Client: The target is a DUF3775 domain-containing protein from Alphaproteobacteria: MVLGEVLERLGDEAYAAETLVALEDLNLMVQVEAAGRPFGEDIGEYAAGASRRFAQIASDEDWLALMTALERADDAGTACLKHMLEWSLRHDAKSADEGCGGECTCERS

The starting design is a 76-residue minibinder: SLELVKKLIELYPNLMAALRKMFIKKVLEAIEEGERGELGGETVEERIRKIRRKFRRIEKRITERFETMIEKELNQ

The predicted pose of the binder on its target:
């Protein structure tokens, strides 16, 4: 299945980095770089991590939104990654806001 | 948009360094798999050549995309 193969490949940091750059979305790339910085992650590491987190914890609604986005996409790989990165950026922003009592650590450290 | 160009110029060398780190990791993994006999008839040298070709292709494509993005931003 094409989607399953795309998800498996996006777990590869080098492929994820190539795919993110291929989107040519400067604002997204800058956001991903900034989001990865607290975790010591480059954009490929963050992107591959976002795909794994999506596969692991995304809701049925999130999956439906992904499938809907892919219906009109010319390239499933770039569209899938863009969707998962936008999801991941929202999810990380929520985690930071809901944060920490006095022992704050990043969720993924 | 000059600010975005500056961010691209800063990001590019960091990404190239990260790809080099990933390449080294993949080569070390191939050597370990070869020591365990897990290459299925492929030699370690054959596997490393494939890894090098993959990373060279990825680096070239990323470089071309960065050049294109920077040019577009400078022209807009």
């Amino acid at each position: 299945m094409v989607l399953g193969e795309v998800l498996e490949r996006l777990g590869d940091e080098a492929y994820a980095a190539e795919t993110l750059v291929a989107l040519e979305d400067l604002n997204l790339m800058v956001q991903v770089e900034a989001a990865g910085r607290p975790f010591g992650e480059d954009i490929g590491e963050y992107a591959a991590g976002a795909s794994r987190r999506f596969a692991q914890i995304a809701s049925d609604e999130d999956w439906l939104a992904l499938m809907t986005a892919l219906e009109r996409a010319d390239d499933a790989g770039t569209a899938c990654l863009k969707h998962m990165l936008e999801w991941s950026l929202r999810h990380d922003a929520k985690s930071a806001d809901e944060g920490c009592g006095g022992e704050c650590t990043c969720e993924r450290s | 948009s000059l600010e975005l160009v500056k961010k691209l110029i800063e990001l590019y060398p960091n990404l190239m360094a990260a790809l080099r780190k990933m390449f080294i990791k993949k080569v070390l993994e191939a050597i370990e798999e070869g020591e365990r006999g897990e290459l299925g008839g492929e030699t370690v040298e054959e596997r490393i050549r494939k890894i090098r070709r993959k990373f060279r292709r990825i680096e070239k494509r990323i470089t071309e995309r960065f050049e294109t993005m920077i040019e577009k931003e400078l022209n807009q």

How does it sit?

Consultant: Two helices meet the target. Their hydrophobic side chains cover target A14, V21, L26, M29 and I43, while helix 2 forms salt bridges to target D12, E18 and E24. These structures and all binding effects, however plausible, are predictions rather than measurements. Each round edits the template, the best design so far.

Client: What does L15→R do in helix 1?

Consultant: It is predicted to diminish binding sharply. Leucine rests against target I43, while the arginine variant has no reliable bound arrangement. A charge probably suits this hydrophobic spot poorly.

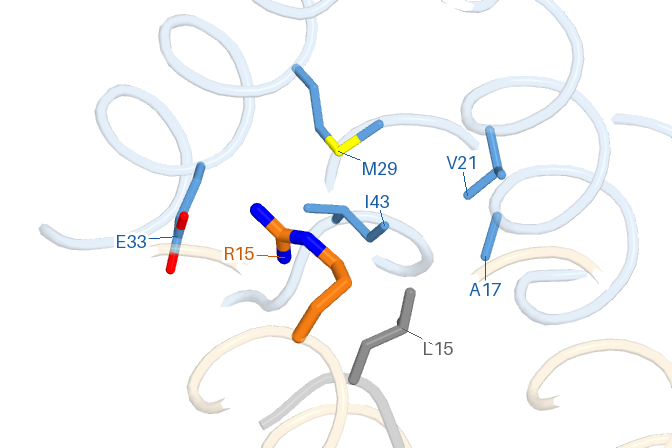
L15→R near target V21 and I43, with the old side chain gray, the new one orange and target residues blue. Only one of the repeated predictions is pictured each time, with dashes for its possible hydrogen bonds; a bond that most other predictions lack is treated as absent in the text.

Client: And L11→V, a turn earlier?

Consultant: It ranks far lower. Leucine reaches target M29 and E33; with valine, the binder cannot be placed confidently. Valine may be too short, and it favors helices less.

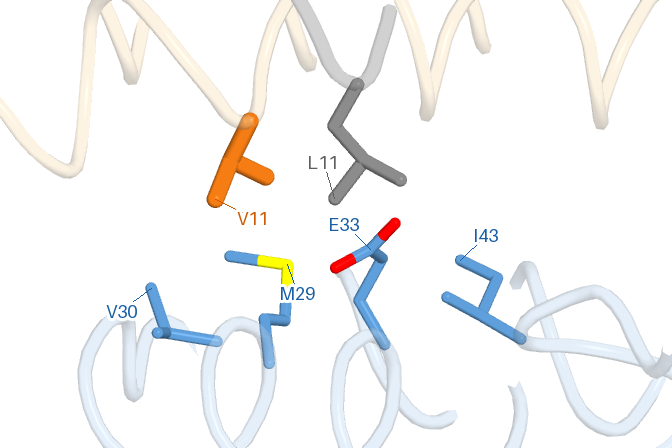
L11→V beside target M29 and E33.

Client: What about M69→H in helix 2?

Consultant: Predicted binding is greatly impaired. Methionine lies across target E24, L26 and M29, a fit that a rigid, polar ring may not reproduce. No dependable complex emerges.

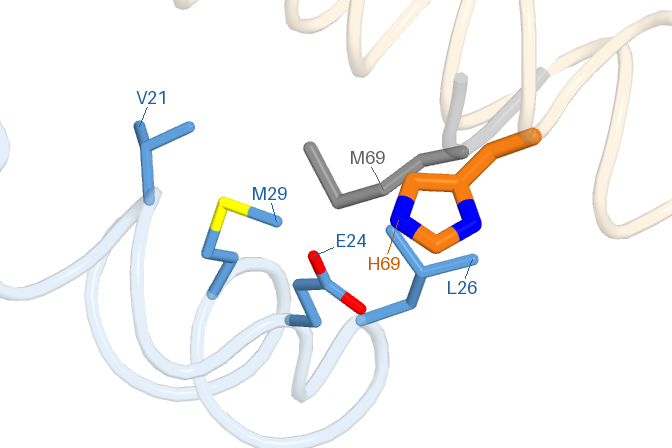
M69→H with target E24, L26 and M29.

Client: How does I58→Y fare, on the same helix?

Consultant: It ranks lower. Tyrosine keeps isoleucine's contacts with target A14 and E18 and adds Y15, but binder K54 and R57 lose their salt bridges to target D12 and E18. The larger ring may displace its neighbors.

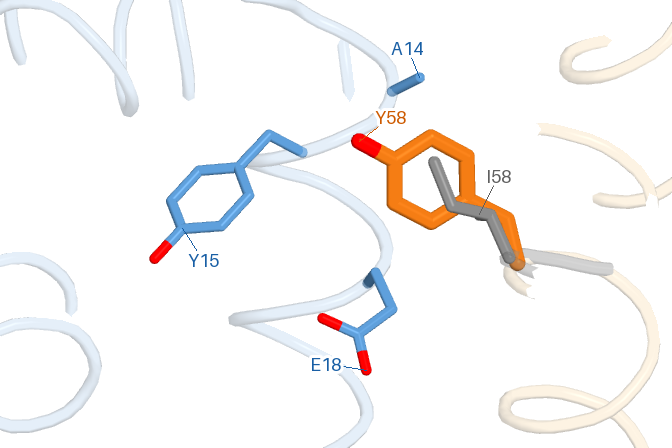
I58→Y with target A14, Y15 and E18.

Client: What happens with N14→K in helix 1?

Consultant: It is predicted to boost binding, and joins the template. Asparagine has no steady partner, whereas lysine forms a salt bridge with target E33. That apparently outweighs the nearby positive charge of target R37 and binder L15's lost contact with target I43.

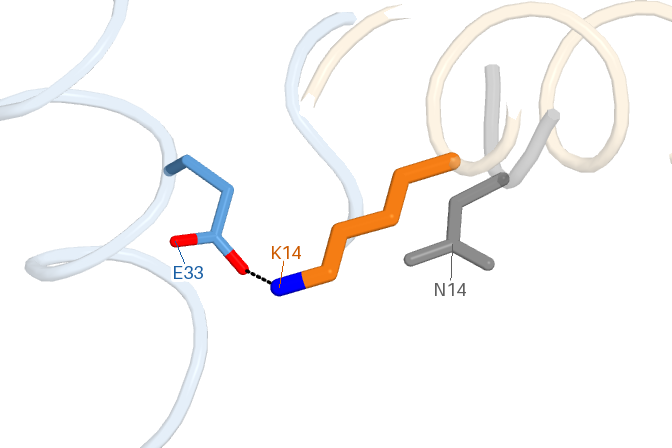
N14→K beside target E33.

Client: And F66→Y in helix 2?

Consultant: This round ranks far lower. Phenylalanine touches target V21, and tyrosine adds M29. Binder L15 gains target V21 and I43, while binder M69 loses target M29. The contacts hardly explain so large a drop; burying the hydroxyl may be costly.

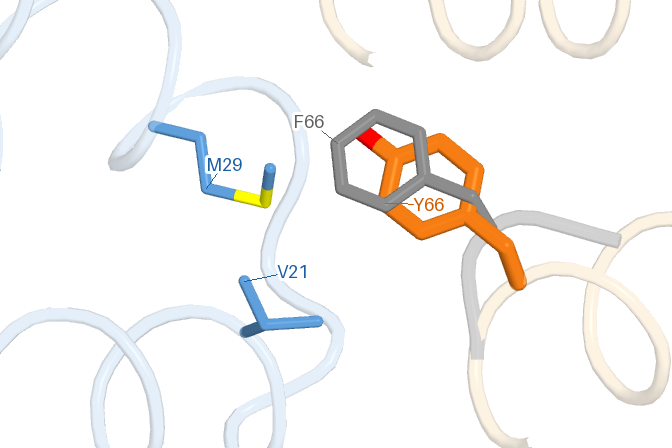
F66→Y with target V21 and M29.

Client: What about K72→R, near that helix's end?

Consultant: It ranks higher and is carried forward. In this template lysine has no lasting contact, while arginine pairs with target E24, perhaps helped by its longer reach and broad charged group. Binder L15 also regains target I43.

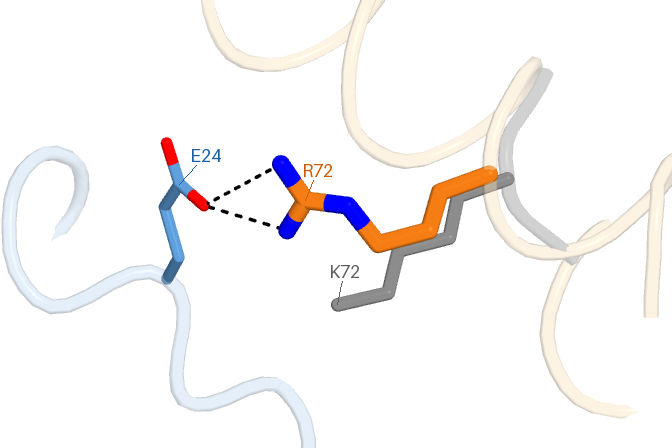
K72→R beside target E24.

Client: And K54→M, earlier in helix 2?

Consultant: It is predicted to impair binding. Neutral methionine gives up the salt bridge to target D12 and finds no steady partner. Binder K26 pairs with that aspartate instead, apparently without making up the loss.

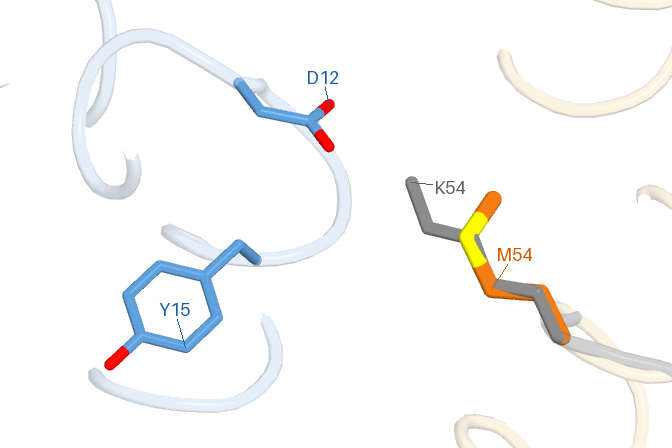
K54→M near target D12 and Y15.

Client: What does L19→H do in helix 1?

Consultant: It ranks much lower. Leucine's contact with target A14 disappears, as does the salt bridge from binder K21 to target E45. Polar histidine may unsettle how this helix sits.

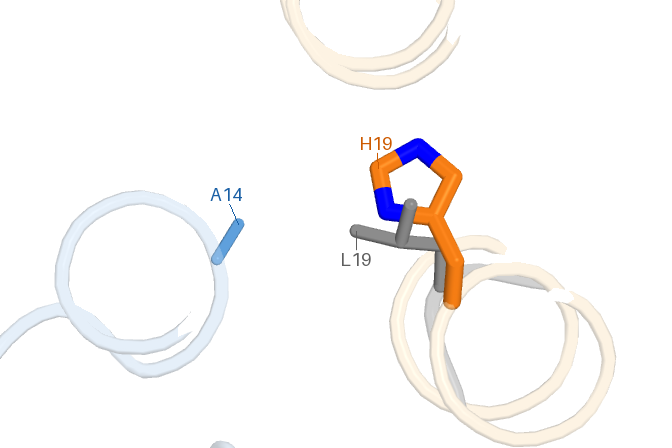
L19→H near target A14.

Client: Back at position 58, how about I58→N?

Consultant: It is predicted to diminish binding severely. Isoleucine covers target A14 and E18, but asparagine yields no trustworthy placement. Taken with tyrosine, this suggests a preference for a medium-sized hydrophobic side chain.

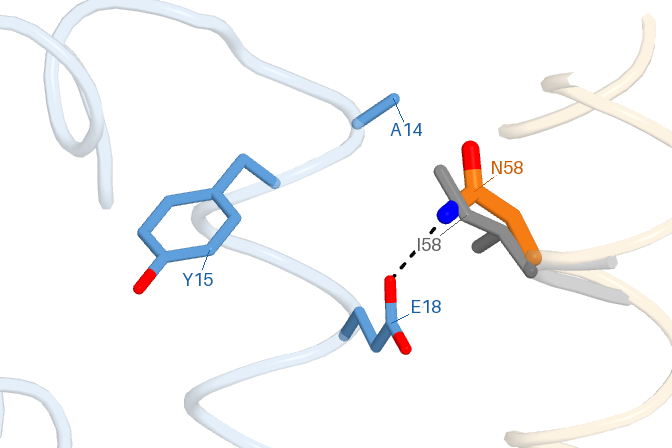
I58→N with target A14, Y15 and E18.

Client: And R65→A in helix 2?

Consultant: That ranks far lower. Arginine stretches along target V21 and A22 to a salt bridge with E24. Alanine probably leaves this surface uncovered, and the binder's position becomes uncertain.

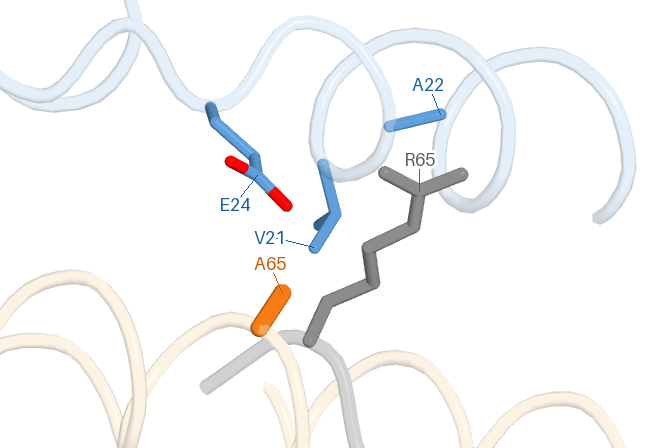
R65→A with target V21, A22 and E24.

Client: What about L11→Y?

Consultant: It is predicted to impair binding heavily. Leucine sits against target E33, which tyrosine only grazes, and binder K14 loses its contact and salt bridge there. The ring seems a poor shape for this site.

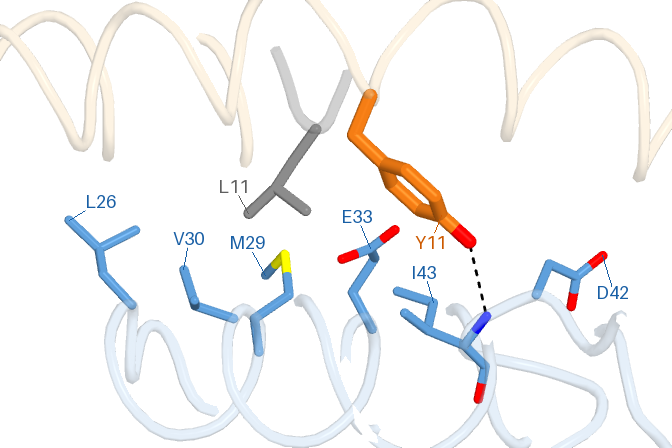
L11→Y near target M29, V30 and E33.

Client: How does L4→N fare, at the start of helix 1?

Consultant: It is predicted to improve binding, and enters the template. Asparagine touches target L26 as leucine does, and binder M69 now reaches it too. A small shift in packing may help, though the contacts give no clear reason to prefer asparagine.

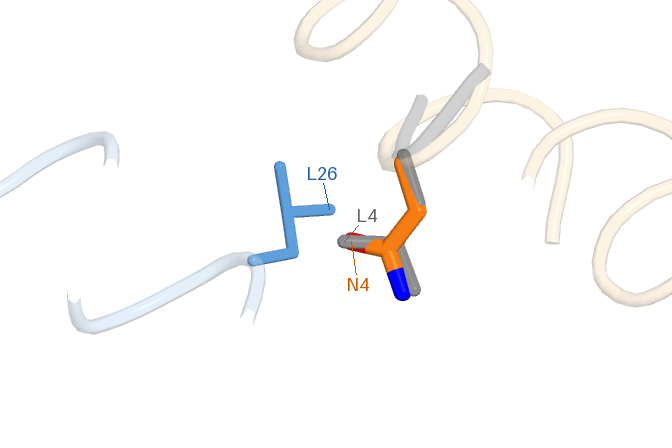
L4→N beside target L26.

Client: And R65→W?

Consultant: It ranks much lower. Tryptophan keeps contact with target V21, A22 and E24 and adds E18, but the salt bridge goes and binder M69 leaves target L26. Its bulk may disturb the neighboring fit.

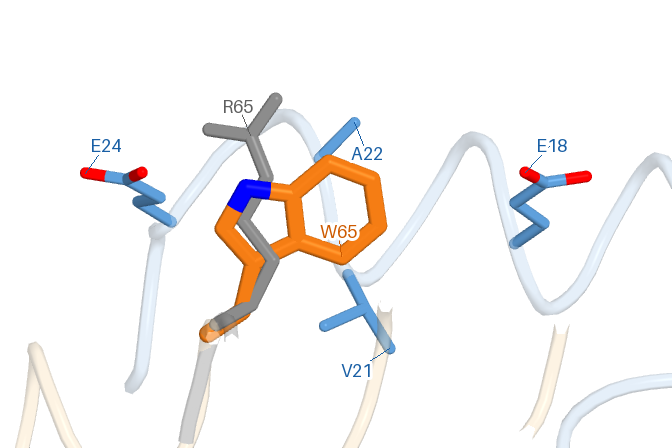
R65→W with target E18, V21, A22 and E24.

Client: What does F66→Y do on the current template?

Consultant: It is predicted to diminish binding here too, though less steeply. Both rings touch target V21 and M29, but binder M69 again loses target M29, suggesting that the hydroxyl disrupts this hydrophobic cluster.

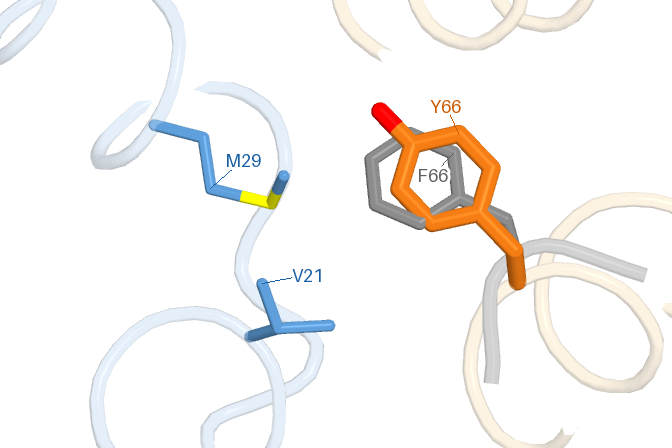
F66→Y beside target V21 and M29.

Client: And E29→R in helix 1?

Consultant: Predicted binding is essentially unchanged, so the template stays. Neither side chain holds a target contact, which probably explains why reversing the charge matters little.

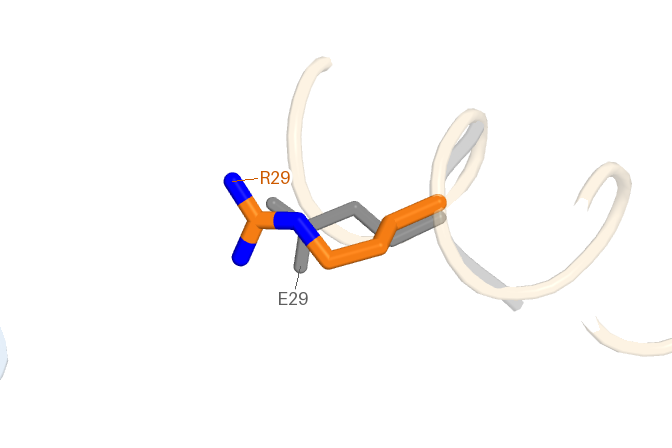
E29→R, with no target residue near enough to draw.

Client: What about L11→K?

Consultant: It ranks about level, and leucine stays. Lysine turns the contact with target E33 into a salt bridge and touches target L26 and V30. Binder L19 gains target A14, while binder K14 stops packing against target E33 and moves away from R37, and binder L15 loses target V21. These changes may cancel; unlike valine or tyrosine, a long, flexible chain seems to fit.

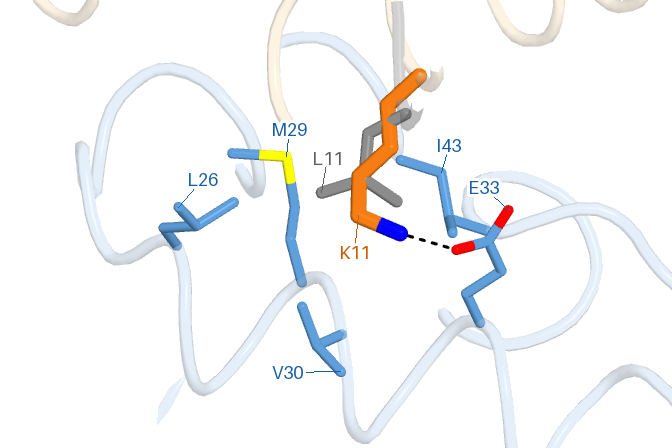
L11→K with target L26, V30 and E33.

Client: And R65→N?

Consultant: The ranking holds about steady, and arginine remains. Asparagine keeps only target V21, losing A22 and the E24 salt bridge, while binder M69 loses target L26. That bridge therefore looks dispensable here. The contacts leave unexplained why asparagine is tolerated when alanine is not.

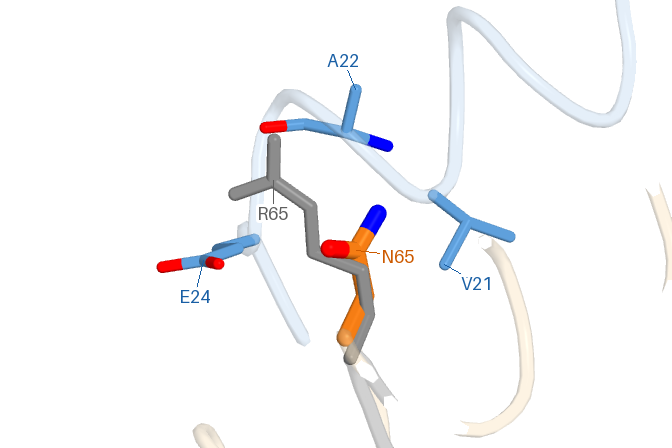
R65→N near target V21, A22 and E24.

Client: How does L15→Q fare?

Consultant: It is predicted to impair binding greatly. Glutamine keeps target I43 but loses V21. Binder K14 and F66 stop packing against target E33 and M29 respectively, and binder K21 loses its salt bridge to target D42. As with arginine, polarity seems unwelcome here.

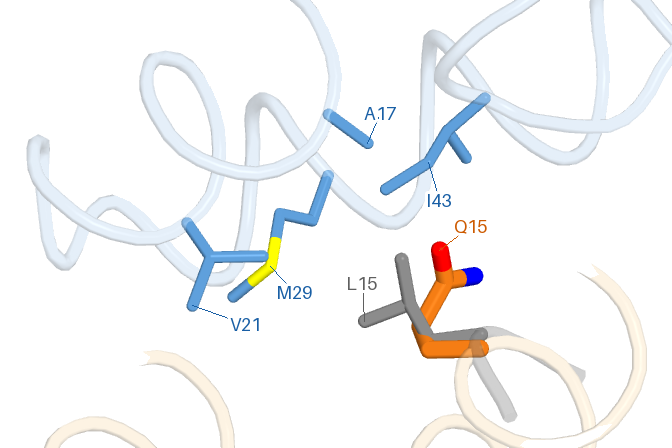
L15→Q with target V21, M29 and I43.

Client: Which design ranks highest overall?

Consultant: The template carrying N14→K, K72→R and L4→N, which ranks far above the start and has a confidently predicted interface: SLENVKKLIELYPKLMAALRKMFIKKVLEAIEEGERGELGGETVEERIRKIRRKFRRIEKRITERFETMIERELNQ

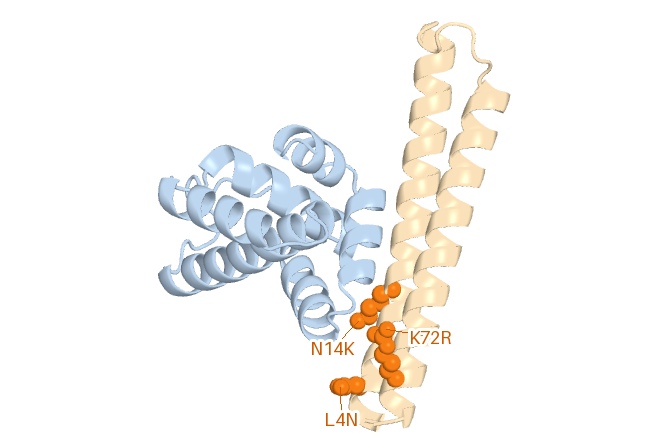
The whole final complex, with the target pale blue, the binder pale orange and side chains that differ from the start as orange spheres.

Client: So what does this target want from a binder?

Consultant: The predictions favor a closely fitted hydrophobic center: binder L15 on target V21 and I43, I58 on target A14 and E18, F66 on target V21 and M29, and M69 on target L26 and M29. They also prefer leucine to histidine at binder position 19, and asparagine to leucine at 4.

Around that center, they favor positive side chains facing the target's acids: binder K14 with target E33, K54 with target D12, and R72 with target E24. Binder position 11 accepts leucine or lysine, and 65 accepts arginine or asparagine.

They argue against polar or charged replacements in the center, a hydroxyl on the ring at 66, and removing the charge at 54. Size appears to matter in both directions: large aromatics at 11, 58 and 65 rank lower, even where they add contacts, and so do the short valine at 11 and alanine at 65.